Mutational analysis of a minibinder against a YgiT-type zinc finger protein

The target is a YgiT-type zinc finger domain-containing protein, modelled with this sequence: MTEKANKAMTPFELCPVCGGDVIEKEVEKLILGGNNTAVVHVNAEVCTHCGERLYSKKTITLFEHIRSRLTTGDVAGFLPMGQTYKVAG

The starting design is an 84-residue minibinder: SMKELMALIQELVNTLLEGGISKKKAEKVGELAIEALKGNPDPLQKEFEKVADKIKSPKLRERAKELQLRIIKHIFPKYFMDNN

Predicted starting complex, target first:
């Protein structure tokens, strides 16, 4: 009953979308802000049936912080990964 | 808001009743939704799964699932990230 809350990143034992089992795994999250995209590797609880992702409160706070930095053009300490292109319309 | 949450819970209970779930079981789901505010969604999720499987109408079953998810996101918003 409460054993999950002691060691789990979320209070959910079952996927809130479909009721399927969730597993903890590392995922890649893209965060957009300003003219930049950051790629972040984090642990999430991922539904094995529908793919819904759940994140800890700490991870959500991290995402919000990264987005705030990107919005102001602050990428200090981020590693460049490659190029993105705007397709001319 | 608490008013929006209570409206969602009432709509869920009503949807379960329309789906053929007994008044006692439908109201228990509503009570467990309120108790989830204490931080543990597990009793709500387990009871909801039991009753939702008994709804024969696919439309009502899907509506009940949508309402239960909206309630959970209202109580536990800081575990979900929109997009991507």

All structures and changes in binding described here are computed predictions, not laboratory measurements.

(1) The first mutant is D42→N + K78→Q. In the starting design, the initial reference, binder D42 lies near the like-charged target E13, and binder K78 rests against target K57. The resulting binder is predicted to be tighter and becomes the reference, the design on which further mutations are made and judged. N42 contacts E13 and hydrogen-bonds to the target backbone at P11 and E13, while Q78 stays against K57. Elsewhere, binder K46 gains a salt bridge to E13 and binder E49 reaches target G19, although binder Y79 and M81 give up some contacts. Both mutations plausibly relieve charge repulsion, but their contributions cannot be separated.

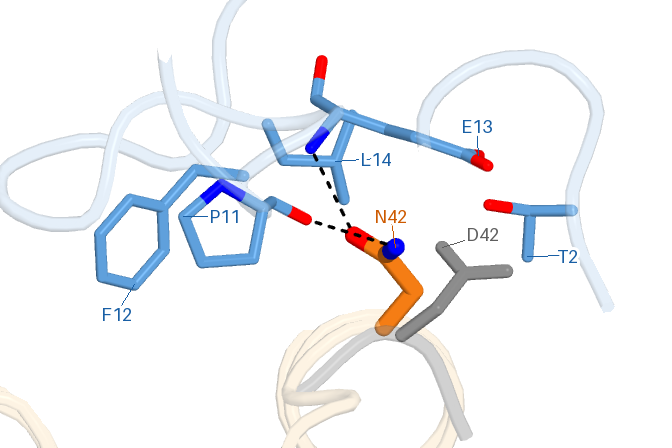
D42→N is shown with the old side chain in gray, the new one in orange, and target T2, P11, F12, E13 and L14 in blue. Here and below, any dashes link polar atoms that lie close in one sampled model; the text counts only contacts that most of the models share.

(2) P41→W replaces a proline in binder helix 3 that lies against target P11 and F12. Checked in silico, it looks like a large downgrade, and P41 is retained. The mutant cannot be placed reliably on the target, so its contacts are unknown. The indole may be too bulky for a space that suits the compact proline ring.

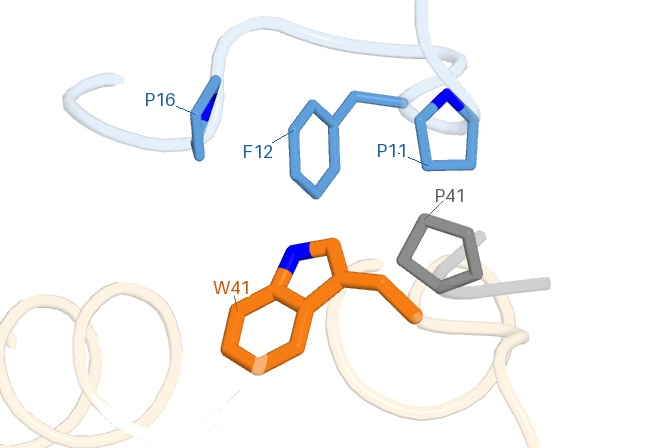
P41→W is shown with target P11, F12 and P16.

(3) E49→D shortens the helix 3 side chain that meets target G19. With this mutation, the binder is predicted to bind less tightly, and the reference stands. D49 only grazes target L14 and G19. Because the charge is unchanged, the loss of reach is the likely cause.

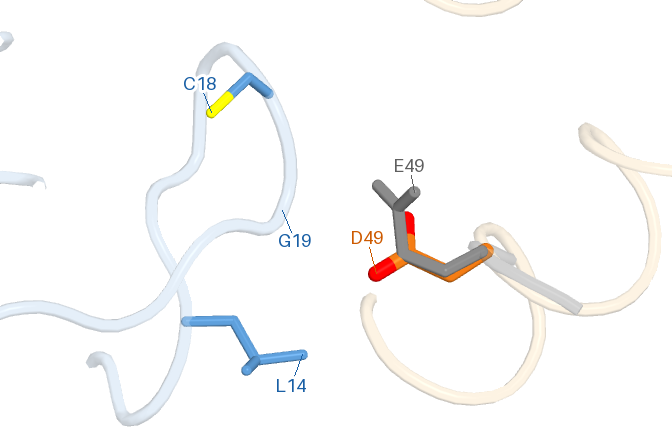
E49→D is shown with target L14, C18 and G19.

(4) Q45→A + F80→D alters helix 3 and the binder's C-terminal loop. Q45 contacts target L14 and hydrogen-bonds to its backbone, while F80 lies against target F12, P16 and L54. The mutant shows a large loss in computed affinity and is set aside. No dependable binding geometry emerges. Alanine cannot make the side-chain hydrogen bond and aspartate brings charge to a nonpolar patch, so either could be responsible.

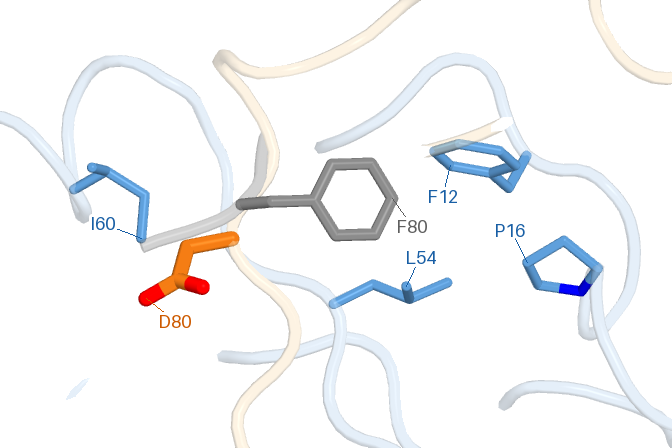
F80→D is shown with target F12, P16, L54 and I60.

(5) Q45→F + F80→K changes the same pair, with Q45 again starting on target L14 and F80 on target F12, P16 and L54. Predicted binding is sharply reduced, and neither mutation is kept. The position of the binder is again uncertain. Phenylalanine lacks the hydrogen-bonding amide, and lysine may suit the nonpolar patch no better than aspartate, but the paired changes isolate neither effect.

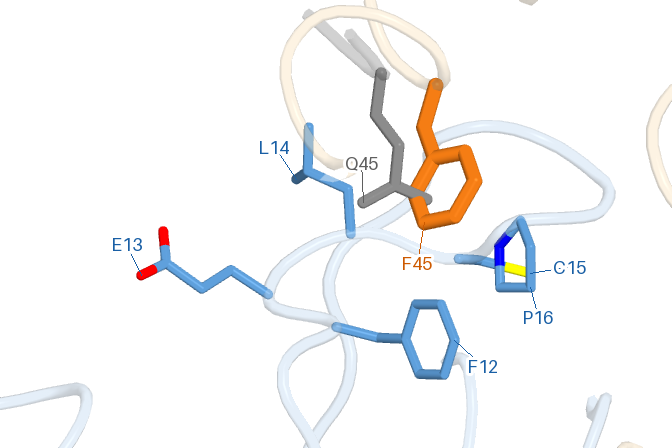
Q45→F is shown with target F12, E13, L14, C15 and P16.

(6) The mutation under evaluation is F76→N, at a binder loop residue that covers target P11 and F12. The resulting binder is predicted to be far looser than the reference, which is retained. There is no trustworthy complex from which to read contacts. A small polar amide is presumably a poor substitute for a phenyl ring against proline and phenylalanine.

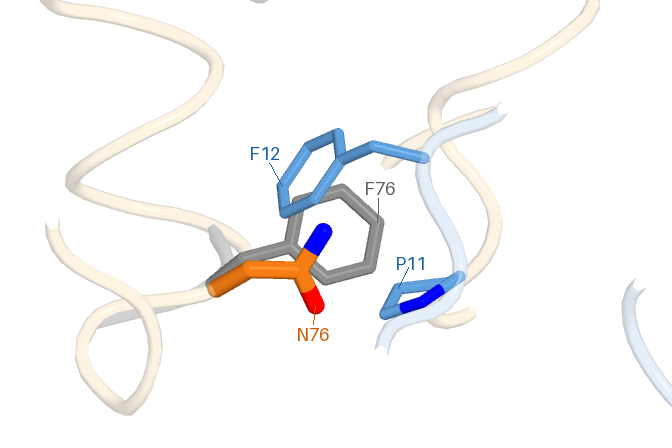
F76→N is shown with target P11 and F12, with the mutant laid onto the pose of the reference.

(7) I72→N places a polar residue in binder helix 4, where isoleucine touches target F12 and P16. In silico this looks like a downgrade, so I72 stays. N72 still meets both residues. Binder Y79 and M81 recover contacts with target Y55, but Y79 leaves target K57 and binder Q45 loses its hydrogen bond to target L14. Asparagine probably fills the space without offering the same hydrophobic surface.

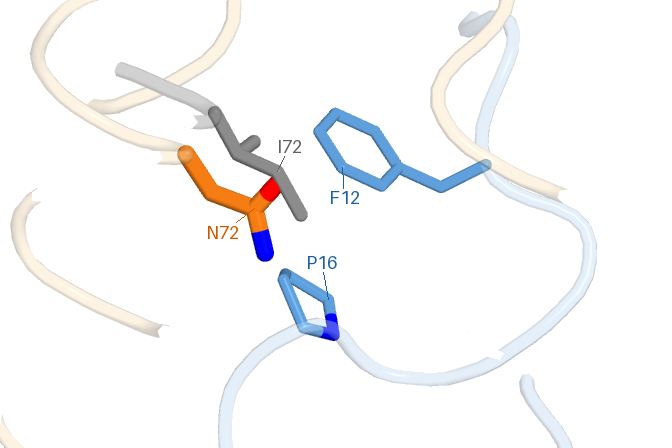
I72→N is shown with target F12 and P16.

(8) Y79→R replaces a binder loop tyrosine that spans two stretches of the target, T10 to F12 and S56 to K57. With arginine, the binder appears in the prediction to hold far less tightly, and the mutation is dropped. No bound arrangement is predicted with confidence. Losing the ring that bridges these stretches may be the cause, perhaps compounded by a positive charge near K57.

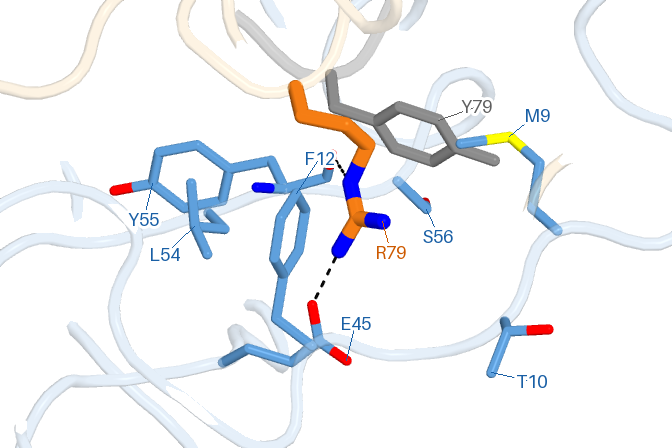
Y79→R is shown with target M9, T10, F12, E45, L54, Y55 and S56.

(9) Q78→E puts a negative charge on the binder residue resting against target K57. The mutant shows a gain in computed affinity and becomes the reference. E78 keeps the same contact, and no salt bridge is modelled. Longer-range attraction to the lysine is a reasonable inference, since glutamate and glutamine are nearly alike in shape.

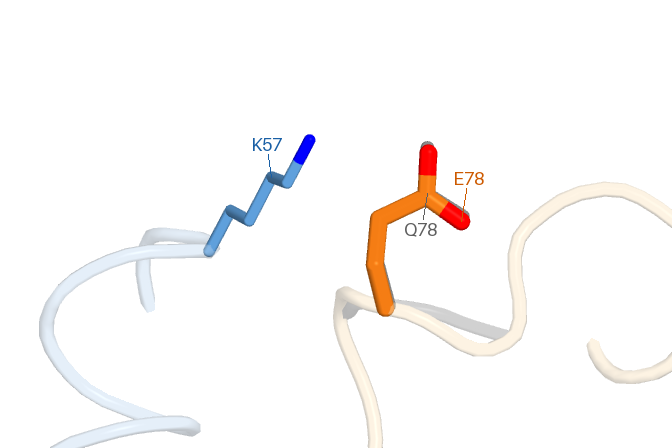
Q78→E is shown with target K57.

(10) F80→M exchanges a ring for a flexible nonpolar chain at a position that, in the present reference, contacts only target F12. Predicted binding is greatly reduced, and F80 is kept. M80 touches target F12, P16 and L54, binder Q45 gains contact with F12, and binder Y79 forms a backbone hydrogen bond with target Y55. These added contacts do not explain the loss, which may reflect a need for the flat, rigid ring.

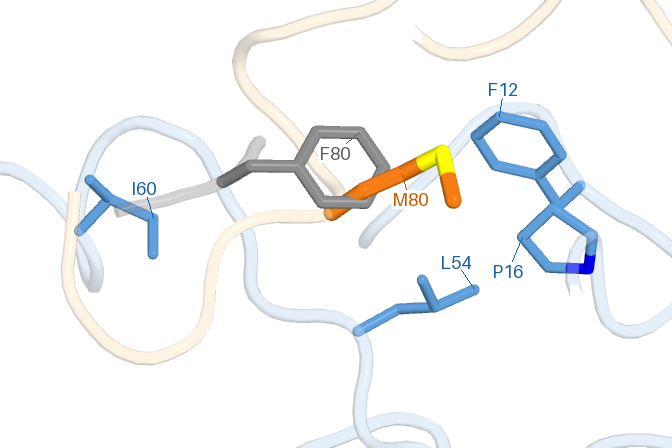
F80→M is shown with target F12, P16, L54 and I60.

(11) The next mutant, G39→Y + E49→Y, replaces a binder loop glycine that skims target T2 and P11 and the glutamate that meets target G19. It is predicted to be a much looser binder and is not carried forward. Y39 finds no consistent partner, whereas Y49 lies against target C18 and G19 and hydrogen-bonds to the G19 backbone. Binder M81 loses contact with target F63. The loop may need glycine's conformational freedom, or the Y49 hydroxyl may be poorly accommodated; this pair cannot distinguish the two.

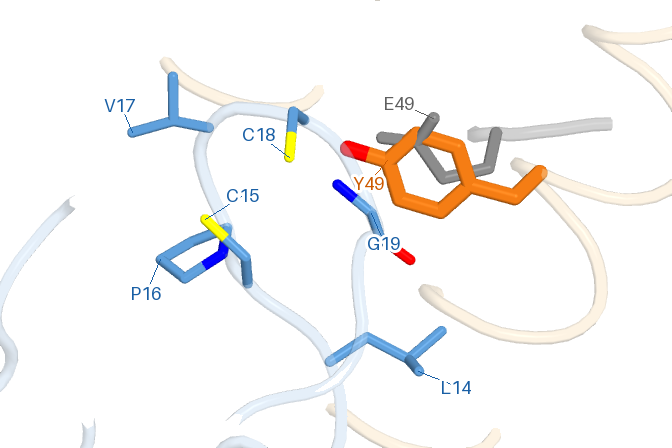
E49→Y is shown with target L14, C15, P16, V17, C18 and G19.

(12) D82→E lengthens a binder loop residue in marginal contact with target E64 and R67. Checked in silico, it makes no clear difference, and the reference is unchanged. The backbone of E82 hydrogen-bonds to R67, apparently to little effect. The conserved negative charge may explain the similar result.

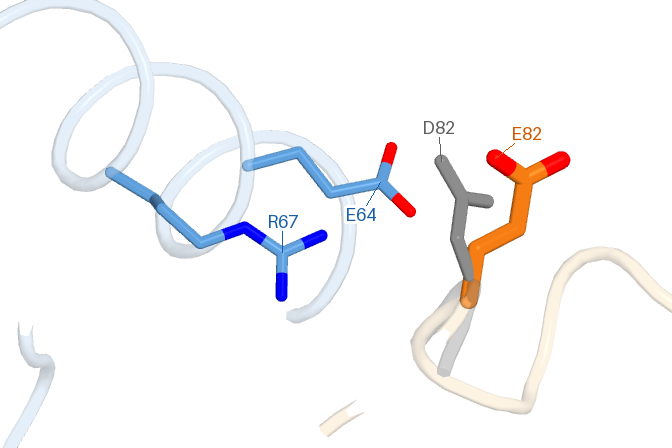
D82→E is shown with target E64 and R67.

(13) E49→F substitutes an aromatic ring for the binder glutamate beside target G19. With this mutation, the binder is predicted to bind more tightly, and it becomes the reference. F49 extends across target V17, C18 and G19, although binder I72 loses its contact with target P16. A large nonpolar face probably covers this loop better than either acidic residue. The result casts suspicion on G39→Y in mutant 11, without clearing the Y49 hydroxyl.

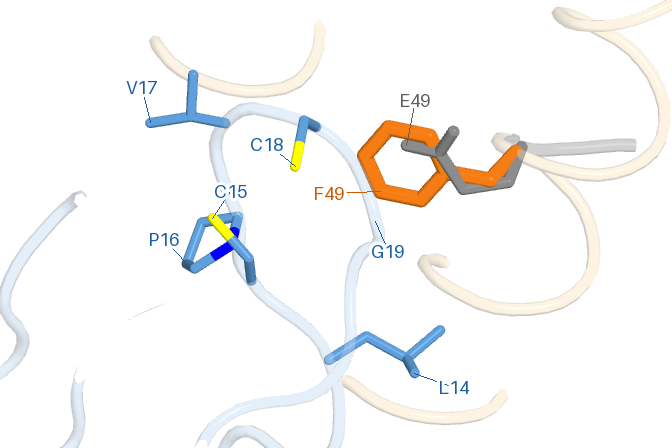
E49→F is shown with target L14, C15, P16, V17, C18 and G19.

(14) L69→D introduces an acid in helix 4, where leucine sits against target P16 and V17. The mutant shows a loss in modelled affinity, and L69 remains. D69 scarcely reaches either residue, and renewed contacts of binder F80 with target P16 and L54 do not compensate. A charged side chain is probably costly to desolvate against this nonpolar surface.

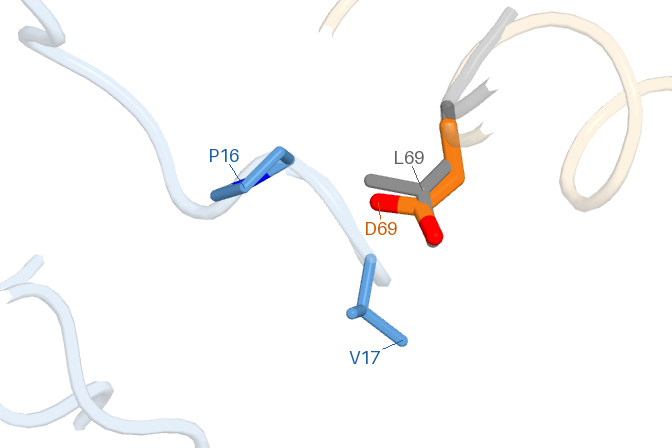
L69→D is shown with target P16 and V17.

(15) N42→D restores the starting residue where asparagine now hydrogen-bonds to target E13 and to the backbone of P11 and E13. Predicted binding is essentially unchanged, and the reference keeps N42. D42 lacks those bonds and again places like charge near E13, so the contacts do not account for the neutral result. The amide seems to matter little in this background, which cautions against crediting it alone for mutant 1.

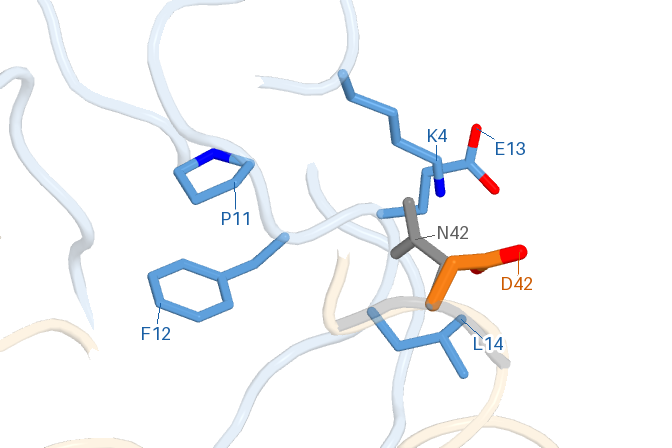
N42→D is shown with target K4, P11, F12, E13 and L14.

(16) The mutation evaluated next is D82→K, a charge reversal at a binder residue that now has no persistent target contact. The resulting binder is predicted to be tighter than the reference and replaces it. K82 hydrogen-bonds through its backbone to target E64 and R67. Since glutamate also bonded to R67 without benefit, a positive charge near E64 may be what helps to settle the loop, although no salt bridge is modelled.

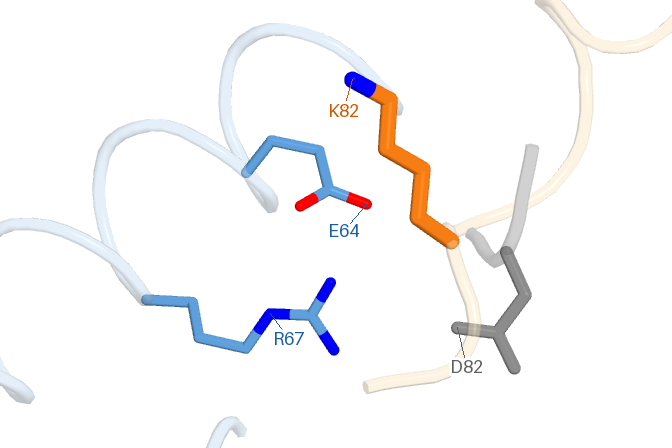
D82→K is shown with target E64 and R67.

(17) Q68→K + F80→E changes a helix 4 glutamine that hydrogen-bonds to the backbone of target P16, together with the ring on target F12. In silico the pair looks like a severe downgrade, and neither is adopted. K68 preserves the hydrogen bond, whereas E80 leaves F12 and merely brushes target I60. Binder Q45 shifts its packing from target L14 to P16. F80→E is the likelier cause, though Q68→K is not tested alone.

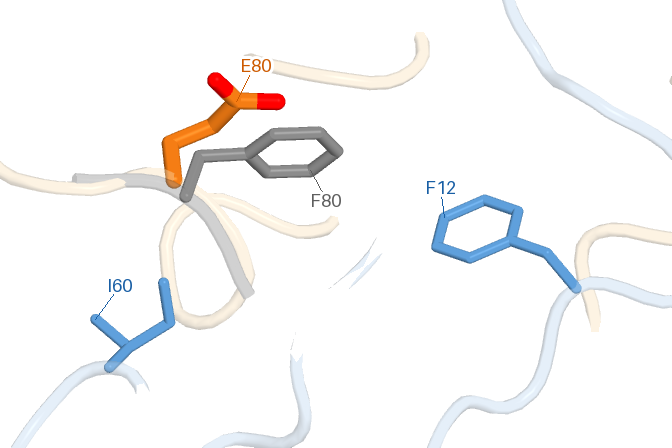
F80→E is shown with target F12 and I60.

(18) F80→V replaces the same ring on target F12 with a small, branched hydrophobic group. With valine, the binder is expected to bind far less tightly, and the reference stands. V80 loses F12 and makes only glancing contact with target I60, while binder M81 moves from target R67 to I60. Taken with the methionine mutant, this suggests that hydrophobicity is insufficient without phenylalanine's size and shape.

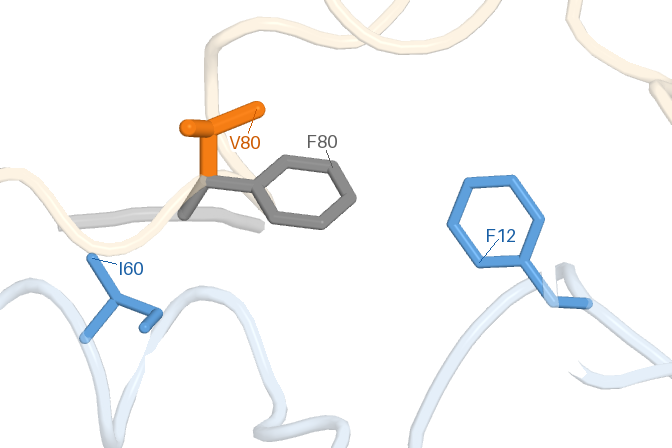
F80→V is shown with target F12 and I60.

(19) K46→W replaces the helix 3 lysine that forms a salt bridge with target E13. The mutant shows a large loss in predicted affinity and is discarded. W46 hardly engages the target, only skimming L14. Binder P41 loses target P11 and F12, and binder N42 loses its hydrogen bond to P11, while new contacts form at target P16 and G19. Removing the charge pair and adding bulk may displace the near end of the helix.

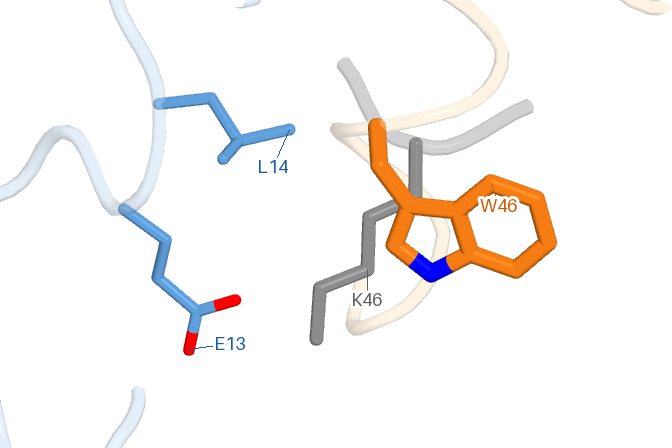
K46→W is shown with target E13 and L14.

The highest-ranked design in the series is mutant 16, which carries D42→N + E49→F + K78→E + D82→K relative to the start. It is predicted to bind far better than the starting design, and its interface is modelled with confidence.

Its sequence is: SMKELMALIQELVNTLLEGGISKKKAEKVGELAIEALKGNPNPLQKEFFKVADKIKSPKLRERAKELQLRIIKHIFPEYFMKNN

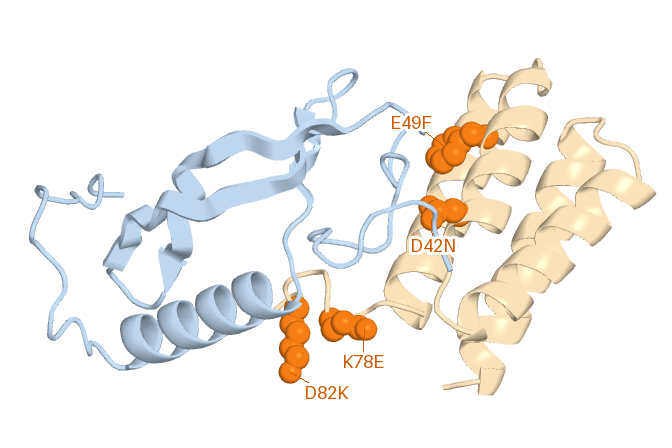
The whole final complex is shown with the target in pale blue, the binder in pale orange, and the side chains that differ from the start as orange spheres.

The predictions favor a binder that covers the target loop from P11 to G19 with closely fitting nonpolar side chains. Binder F76, Y79 and F80 gather around target F12, and each is best left aromatic. Compact P41 and aliphatic L69 and I72 complete this surface, and phenylalanine at binder position 49 extends it over target V17 to G19.

Around this core, the predictions favor complementary charge: binder K46 against target E13, binder E78 beside target K57, and binder K82 near target E64. Binder Q45 and Q68 hydrogen-bond to the target backbone, though their individual worth is untested, and position 42 accepts asparagine or aspartate.

The changes to avoid, on the same computed evidence, are polar or charged residues in the nonpolar core, tryptophan at 41 or 46, a shorter acid at 49, and tyrosines at 39 and 49 together. At position 80, even methionine and valine are predicted to be poor substitutes for the ring.